Mutating an antibody Fv against a CsbD family protein

The target is a CsbD family protein from Rhodospirillales.

Target sequence: MAPSAYAASSGTWDQVEGNWNQFAGKVKQRWGKLTDDDVTVINGKRQELVGKIQERYGVAKKEAEKQVDEWEKTQAVR

Starting heavy (HC) and light (LC) chains, each numbered sequentially: VH: EVQLQESGPSLVKPSQTLSLTCSVTGDSITSGYWNWIRKFPGNKLEYMGYIFKDGKAYYNPSLESRISITRDTSKNQYYLQLNSVTTEDTATYFCAREKRLGAFEYWGQGTTLTVSS VL: QAVVTQESALTTSPGETVTLTCRSSTGAVADGGDPNWVQEKPDHLFTGLIGGFFSRVPGVPARFSGSLIGDKAALTITGAQTEDEAIYFCALYYDYHAVFGGGTKLTVL

Co-folded model of the target and the binder:
Amino acid sequence: MAPSAYAASSGTWDQVEGNWNQFAGKVKQRWGKLTDDDVTVINGKRQELVGKIQERYGVAKKEAEKQVDEWEKTQAVR
Amino acid sequence: EVQLQESGPSLVKPSQTLSLTCSVTGDSITSGYWNWIRKFPGNKLEYMGYIFKDGKAYYNPSLESRISITRDTSKNQYYLQLNSVTTEDTATYFCAREKRLGAFEYWGQGTTLTVSS
Amino acid sequence: QAVVTQESALTTSPGETVTLTCRSSTGAVADGGDPNWVQEKPDHLFTGLIGGFFSRVPGVPARFSGSLIGDKAALTITGAQTEDEAIYFCALYYDYHAVFGGGTKLTVL
Repeated sequence: MAPSAYAASSGTWDQVEGNWNQFAGKVKQRWGKLTDDDVTVINGKRQELVGKIQERYGVAKKEAEKQVDEWEKTQAVR
Repeated sequence: EVQLQESGPSLVKPSQTLSLTCSVTGDSITSGYWNWIRKFPGNKLEYMGYIFKDGKAYYNPSLESRISITRDTSKNQYYLQLNSVTTEDTATYFCAREKRLGAFEYWGQGTTLTVSS
Repeated sequence: QAVVTQESALTTSPGETVTLTCRSSTGAVADGGDPNWVQEKPDHLFTGLIGGFFSRVPGVPARFSGSLIGDKAALTITGAQTEDEAIYFCALYYDYHAVFGGGTKLTVL
């Protein structure tokens, strides 16, 4: 099943989580410092992705959340 | 202030193993990324691999069969081993740290290694 | 095996704005978001300029900025200075390791 363009509504992450096998590759492409083990730990959970971005990039939670919000919008555009 | 300094032999014979040390002061190697990067004659850079703060090492796939990166946290040092060297491994070898903002913040001054008979 | 391509050389003048680019053989850099930029001055003096999310390394002059232009990563020097004469490398991350470009020699005349 192709990833849905609808994933950003009301802070919802449900489509990314439900289709993690399809989104995991895009996450690794967007955040190239994430490892295969990181992607496994994330397992479609938004808070885990935010935490791994903080860990791998050495940025504050607010910056990591901003990055995920922006990426989520690009996934929702179709 | 964070400082990195490479040390090791300046000459290695073909088929031998290159072993280099990066000595780190001003920060702990248990935080951030600790990289090995080499610069070939002709100004080409090659990212070789890293050891992350958790002690796991990851390598450029082109080197994966020959490379090992390890550390000794009690000495605040990390190491490069490159097996079965050829003259194509002649380069200047740098250690470099990534931590804040995912940037290559601090580099050593480099150590030149020649692979020759 | 990704190939990262940069201009081999560029010439600018003090006070001018110059933009260096970085292209990936695997597709648009906008889809993979971690361009890093480093500067090499003589005697193998490497300095990080731009890290993740186009962030400027603390202490790097504000005239240096990272961005995306079309499918490429870009380093812009707004108001180049003579001390900016150097070789500039970009690095793009693929599968948790970096691939460096061939470097751009910037001459400031």

Nothing here is measured; all structures and outcomes are computed predictions.

Q: What is your verdict on HC p.Tyr33Asp + HC p.Lys53Ser + LC p.Tyr93Val: a help, a hindrance, or neither for predicted binding?

A: A large hindrance, so the starting sequence remains the working design. HC Tyr33, in CDR-H1, packs against target Lys33 and Arg56 and hydrogen-bonds to the Arg56 backbone. LC Tyr93, in CDR-L3, rests on target Gly32 and Lys33 and hydrogen-bonds to the latter, while HC Lys53 only grazes target Glu55. The variant has no reliable pose, perhaps because both rings around target Lys33 go without adequate replacement.

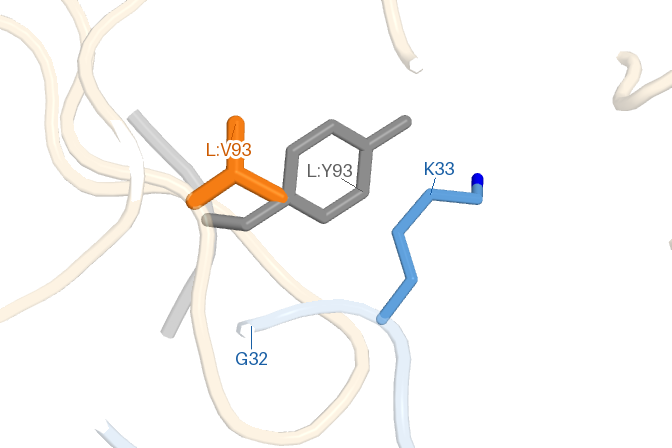
LC p.Tyr93Val beside target Gly32 and Lys33, with the old side chain gray, the new one orange and target residues blue. In every panel, a dashed line is a polar contact in that particular model; the description keeps to bonds found in a majority of the models.

Q: Does LC p.Gly33Glu + LC p.Phe53Asn impair predicted binding?

A: Yes, severely, and the pair is dropped. LC Gly33 merely brushes target Arg30, but LC Phe53, in CDR-L2, lies against target Trp31, Ile53, Tyr57, Val59 and Gln67. No dependable pose emerges. A small polar asparagine probably suits this largely hydrophobic patch poorly.

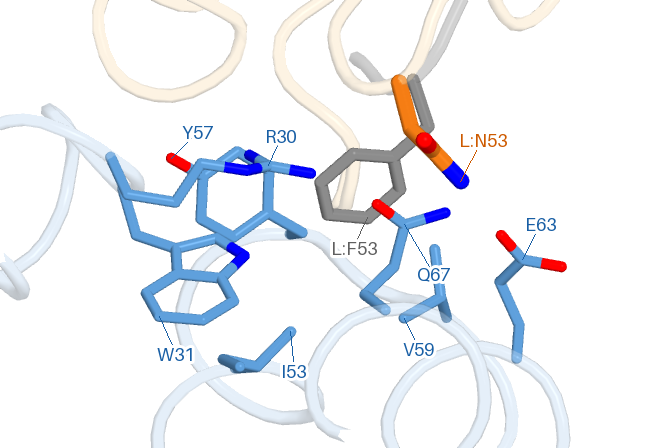
LC p.Phe53Asn laid onto the earlier pose, near target Trp31, Ile53, Tyr57 and Val59.

Q: Does HC p.Tyr33Asn + HC p.Lys53Arg show enhanced predicted affinity over the working design?

A: No, greatly diminished, and neither mutation is kept. Arginine preserves the charge at a position that hardly meets target Glu55. Asparagine gives up the ring lying on target Lys33 and Arg56, making it the likelier cause, though the pose is too uncertain to tell.

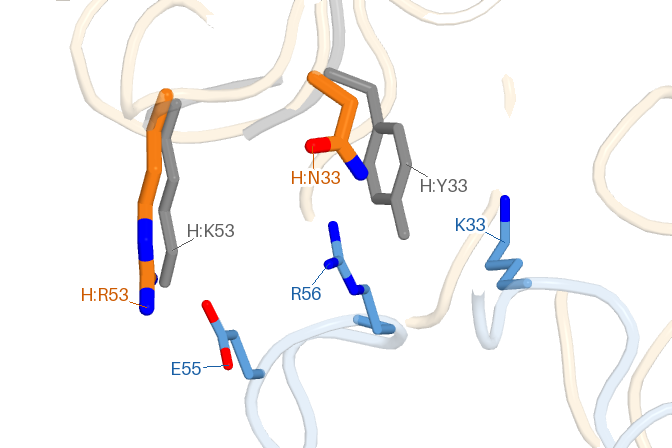
HC p.Tyr33Asn + HC p.Lys53Arg laid onto the earlier pose, with target Lys33, Glu55 and Arg56.

Q: Is HC p.Arg100Tyr + LC p.Tyr96Asn bad news for modelled binding?

A: No, it is good news, and both enter the working design. HC Arg100, in CDR-H3, only skims target Tyr57 and Gly58, and its replacement makes no lasting contact. In CDR-L3, LC Asn96 keeps the tyrosine's main-chain hydrogen bond with target Gly32 and its packing on Thr35, and adds hydrogen bonds to the backbone of target Lys33 and Leu34. A compact amide seems well matched to this loop, although this step does not separate the two mutations.

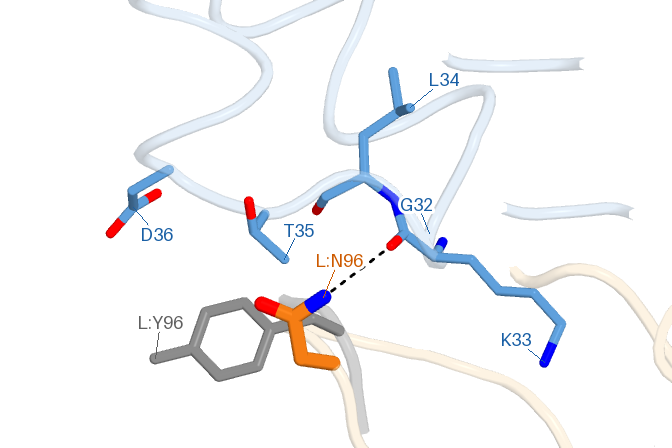
LC p.Tyr96Asn beside target Gly32, Lys33, Leu34 and Thr35.

Q: If HC p.Phe52Gln + HC p.Gly102Trp + LC p.Phe53Ser were the only differences from the working design, would predicted binding remain the same?

A: No, it would fall sharply, so all are discarded. HC Phe52, in CDR-H2, packs against target Glu55 and Arg56, and LC Phe53 covers the hydrophobic patch. Both become polar, while tryptophan adds bulk where HC Gly102 lightly touches target Lys33 and Tyr57. Lost packing or crowding could explain the lack of a credible pose.

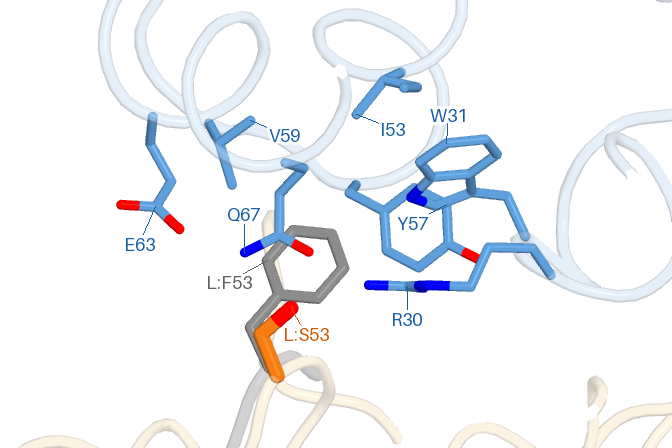
LC p.Phe53Ser laid onto the earlier pose, near target Trp31, Ile53, Tyr57 and Val59.

Q: In your view, is HC p.Tyr33Glu + HC p.Phe52Glu + HC p.Lys56Tyr a gain or a loss for predicted binding?

A: Seemingly a heavy loss, with no trustworthy pose, and the working design stands. Both rings packing on target Arg56 disappear. Glutamate at HC 52 might also repel target Glu55, and HC Lys56 gives up a positive charge at the edge of target Asp37. No one mutation can be blamed.

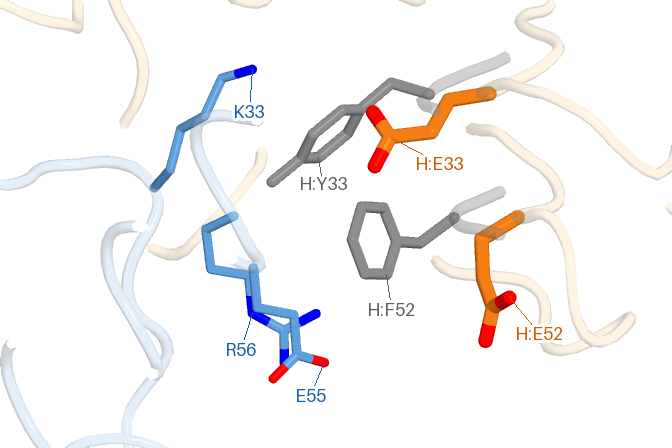
HC p.Tyr33Glu + HC p.Phe52Glu with target Lys33, Glu55 and Arg56.

Q: Is HC p.Tyr33Phe + HC p.Leu101Asp + LC p.Asn96Leu a help, a hindrance, or neither for predicted binding?

A: A major hindrance, and it is set aside. Phenylalanine lacks the hydroxyl of HC Tyr33, aspartate puts a charge where HC Leu101 meets target Val59, and leucine lacks the amide with which LC Asn96 can bond to the target's loop. Any of these could matter, since the variant cannot be placed with confidence.

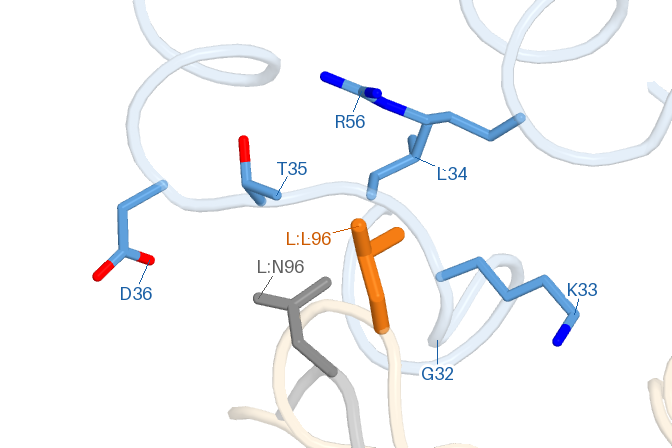
LC p.Asn96Leu near target Gly32, Lys33, Leu34 and Thr35.

Q: Does HC p.Tyr33Asn + LC p.Phe53Leu impair modelled binding?

A: Yes, badly, leaving no reliable pose or reason to keep it. Leucine is hydrophobic but may not match the flat ring of LC Phe53 against target Trp31 and Tyr57. HC Asn33, which sheds the ring facing target Arg56, also features in step 3 and could equally be responsible.

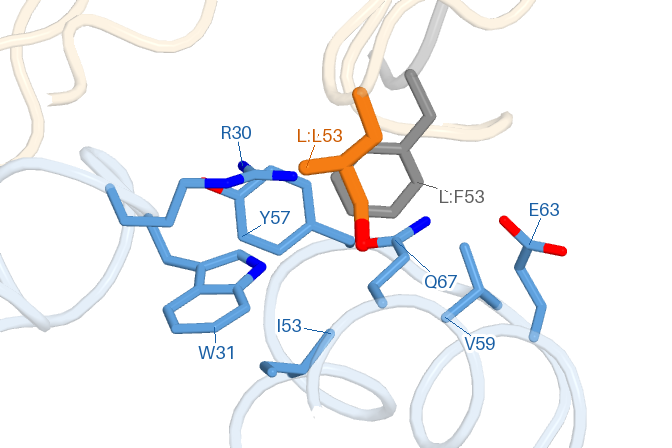
LC p.Phe53Leu near target Trp31, Ile53, Tyr57 and Val59.

Q: Does HC p.Tyr33Ala + HC p.Glu98Lys + HC p.Leu101Ser show enhanced predicted affinity?

A: No, much diminished, and it is rejected. HC Glu98, in CDR-H3, forms a salt bridge with target Lys33, so lysine here would probably turn attraction into repulsion. The other mutations trim side chains that pack on target Lys33, Arg56 and Val59. Without a convincing pose, these effects cannot be untangled.

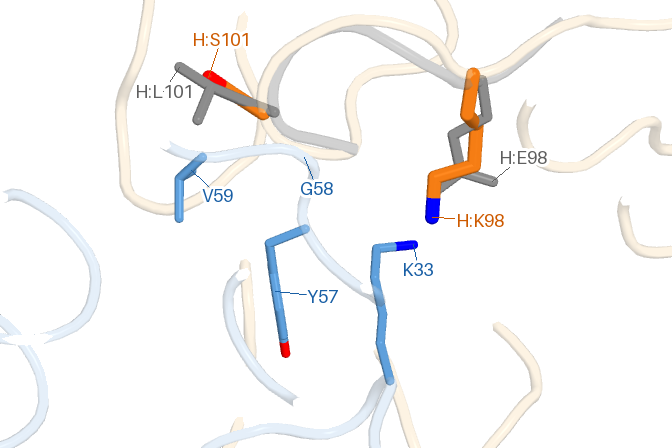
HC p.Leu101Ser + HC p.Glu98Lys laid onto the earlier pose, with target Lys33, Tyr57 and Val59.

Q: May I ask whether HC p.Phe52Gln + LC p.Phe53Val is bad news for predicted binding?

A: Yes, very bad news, so both phenylalanines stay. Glutamine replaces the ring against target Glu55 and Arg56, and valine is probably too short to span the patch from target Trp31 to Gln67. The pose is again unresolved.

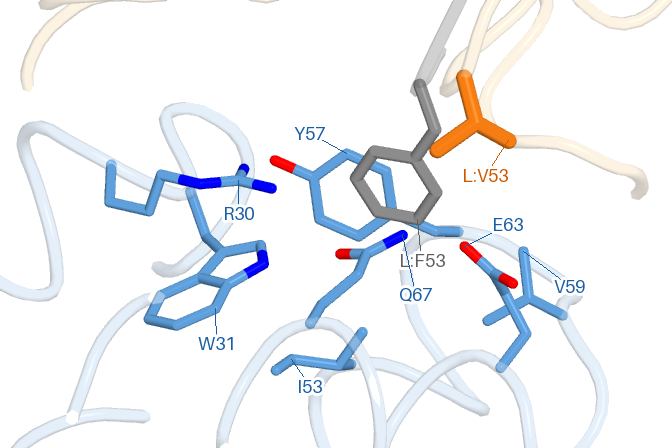
LC p.Phe53Val near target Trp31, Ile53, Tyr57 and Val59.

Q: With only HC p.Tyr58His + LC p.Gly33Leu + LC p.Asp95Gln changed, would predicted binding remain the same?

A: No, it would decrease, and the working design is unchanged. HC His58 still packs on target Thr35, and LC Leu33 still just brushes Gln29. LC Gln95 removes a like charge near target Asp36 but reduces the salt bridge with Lys28 to simple packing, plausibly a poor trade. Elsewhere, LC Tyr93 and Asn96 lose hydrogen bonds to target Lys33, LC Phe53 leaves Val59, and HC Asp54 nears the like-charged target Glu55.

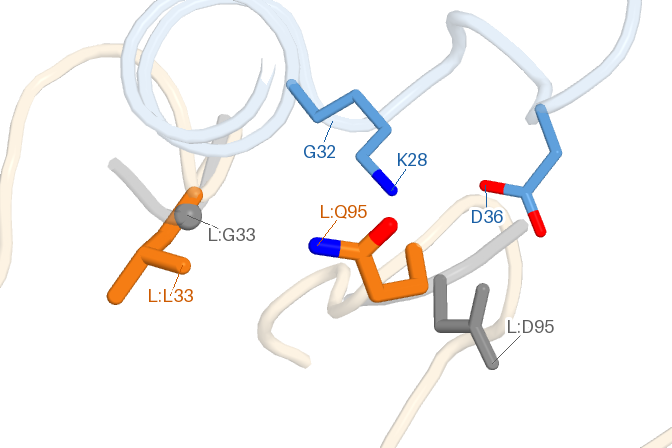
LC p.Asp95Gln + LC p.Gly33Leu with target Lys28, Gly32 and Asp36.

Q: Would you call HC p.Tyr33Glu + LC p.Tyr93Val + LC p.Ala98Tyr a gain or a loss for predicted binding?

A: Seemingly a gain, and all three are carried forward. HC Glu33 trades the tyrosine's contacts for a salt bridge with target Lys33. LC Val93 still packs on target Gly32 and Lys33 but loses its hydrogen bond to the lysine. LC Tyr98 now supplies one, where alanine had no stable contact. HC Glu33 and LC Val93 each appear in an earlier losing combination, so their value seems to depend on their partners.

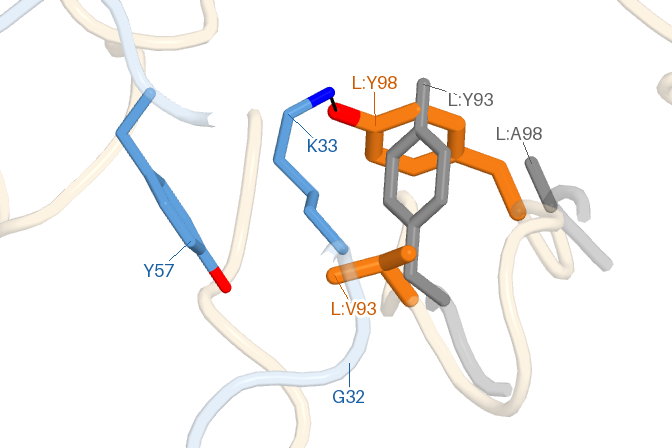
LC p.Tyr93Val + LC p.Ala98Tyr with target Gly32, Lys33 and Tyr57.

Q: What is your verdict on LC p.Gly32Pro for predicted binding: help, hindrance, or neither?

A: A severe hindrance, and glycine stays. This CDR-L1 residue scarcely reaches target Gln29 and Arg30, so contacts do not explain why no reliable pose remains. Proline restricts the backbone and may distort the loop carrying LC Asp34.

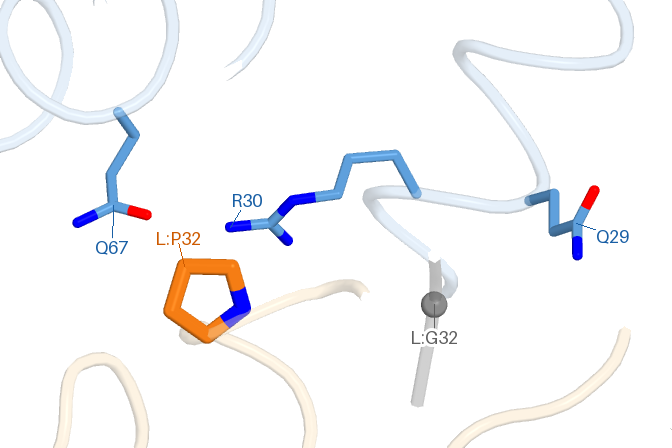
LC p.Gly32Pro laid onto the earlier pose, near target Gln29, Arg30 and Gln67.

Q: Does LC p.Asp34Glu impair predicted binding?

A: Yes, greatly, so it is not adopted. LC Asp34 forms a salt bridge with target Arg30 and both packs on and hydrogen-bonds to Tyr57. Glutamate keeps that hydrogen bond and adds one to the target Gly32 backbone, but loses the bridge and the packing. LC Phe53 also leaves target Ile53, though HC Leu101 gains contact with Val59. With charge unchanged, the extra length is the likely problem.

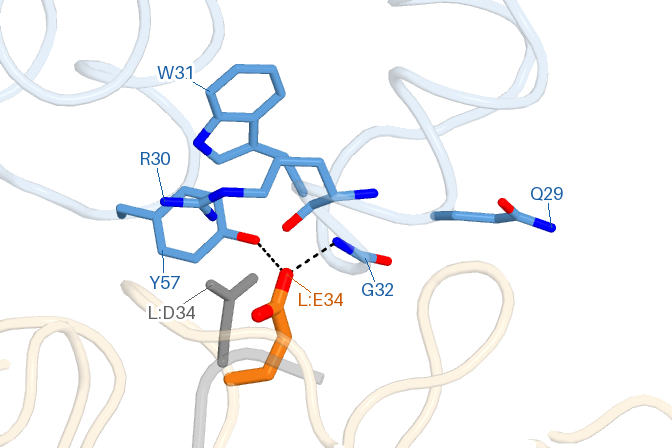
LC p.Asp34Glu with target Arg30, Gly32 and Tyr57.

Q: Does HC p.Leu101Gly show enhanced predicted affinity over the working design?

A: Yes, enhanced, and it is retained. Leucine and glycine make the same main-chain hydrogen bond with target Tyr57, so the contacts do not explain the gain. Glycine's flexibility may let CDR-H3 settle more comfortably.

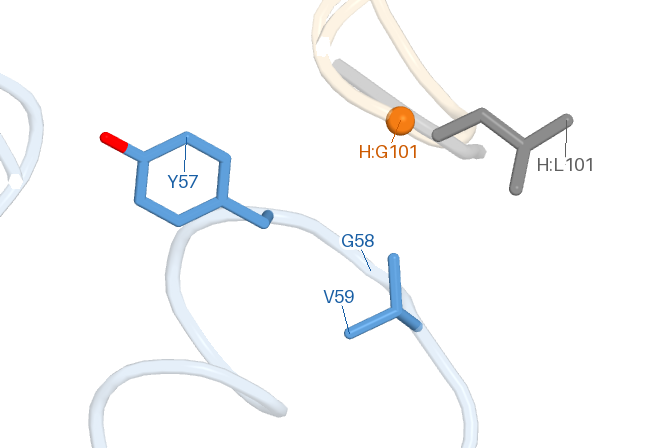
HC p.Leu101Gly beside target Tyr57, Gly58 and Val59.

Q: Is HC p.Tyr58Trp bad news for modelled binding?

A: Yes, it is bad news, and tyrosine remains. Both rings pack on target Thr35, and HC Gly102 even gains a main-chain hydrogen bond with target Tyr57. The contacts leave the decline unexplained, though tyrosine's shape may simply fit better.

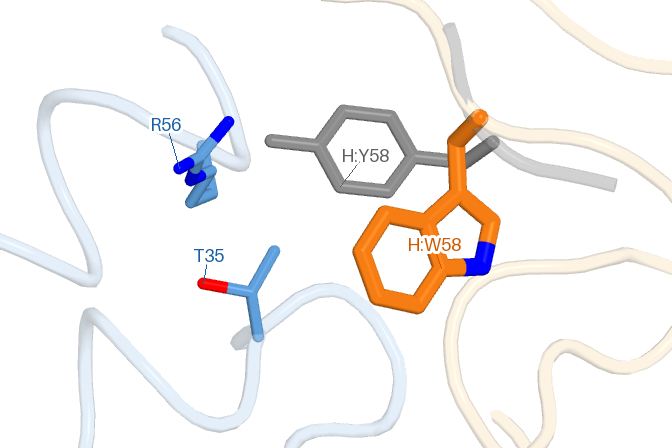
HC p.Tyr58Trp with target Thr35 and Arg56.

Q: If LC p.Asp31Trp were the only difference, would predicted binding remain the same?

A: No, it would drop steeply, and the mutation is discarded. LC Asp31 only grazes target Gln29 and Arg30. Tryptophan packs on Arg30, but LC Asp34 loses its salt bridge to that arginine and LC Phe53 loses target Ile53. The bulky ring apparently disrupts more valuable contacts.

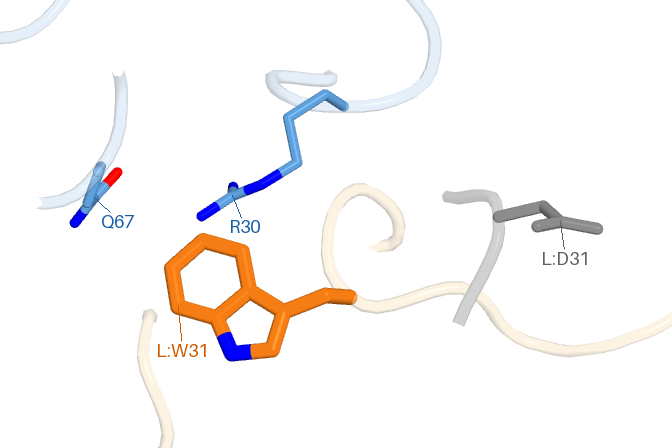
LC p.Asp31Trp near target Arg30 and Gln67, with the old binder laid onto the new pose.

The best design comes from step 15 and carries HC p.Tyr33Glu + HC p.Arg100Tyr + HC p.Leu101Gly + LC p.Tyr93Val + LC p.Tyr96Asn + LC p.Ala98Tyr. It is predicted to bind far better than the start, with a confidently modelled interface.

Final sequence: VH: EVQLQESGPSLVKPSQTLSLTCSVTGDSITSGEWNWIRKFPGNKLEYMGYIFKDGKAYYNPSLESRISITRDTSKNQYYLQLNSVTTEDTATYFCAREKYGGAFEYWGQGTTLTVSS VL: QAVVTQESALTTSPGETVTLTCRSSTGAVADGGDPNWVQEKPDHLFTGLIGGFFSRVPGVPARFSGSLIGDKAALTITGAQTEDEAIYFCALVYDNHYVFGGGTKLTVL

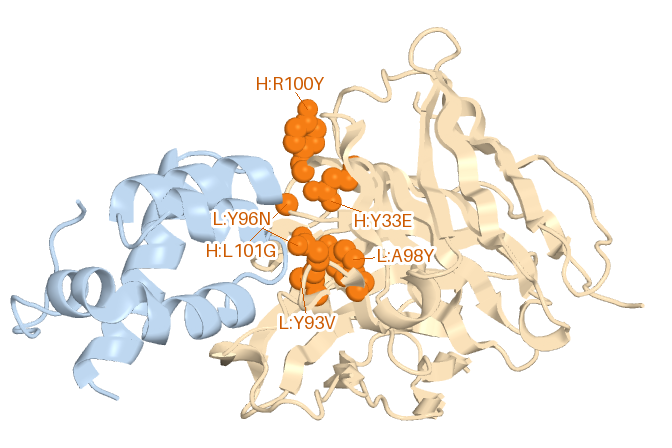
The whole final complex, with the target pale blue, the binder pale orange and side chains that differ from the start as orange spheres.

The predictions favor acids facing the target's basic residues: HC Glu33 and Glu98 at Lys33, LC Asp95 at Lys28, and the short LC Asp34 at Arg30. HC Lys56 in turn pairs with target Asp37. Along the target's Gly32 to Thr35 loop, they favor packing from LC Val93 and backbone hydrogen bonds from LC Asn96. LC Tyr98 arrives with a winning combination, but its bond to target Lys33 is not among the final model's main contacts.

They also favor aromatic rings: LC Phe53 on the patch of target Trp31, Ile53, Tyr57 and Val59, HC Phe52 against Glu55 and Arg56, and HC Tyr58 on Thr35. The case for the phenylalanines rests on combined mutations only. At HC 101, glycine is enough to bond with the target Tyr57 backbone. The changes to avoid are proline at LC 32, tryptophan at LC 31 or HC 58, a longer acid at LC 34, and probably a positive charge facing target Lys33.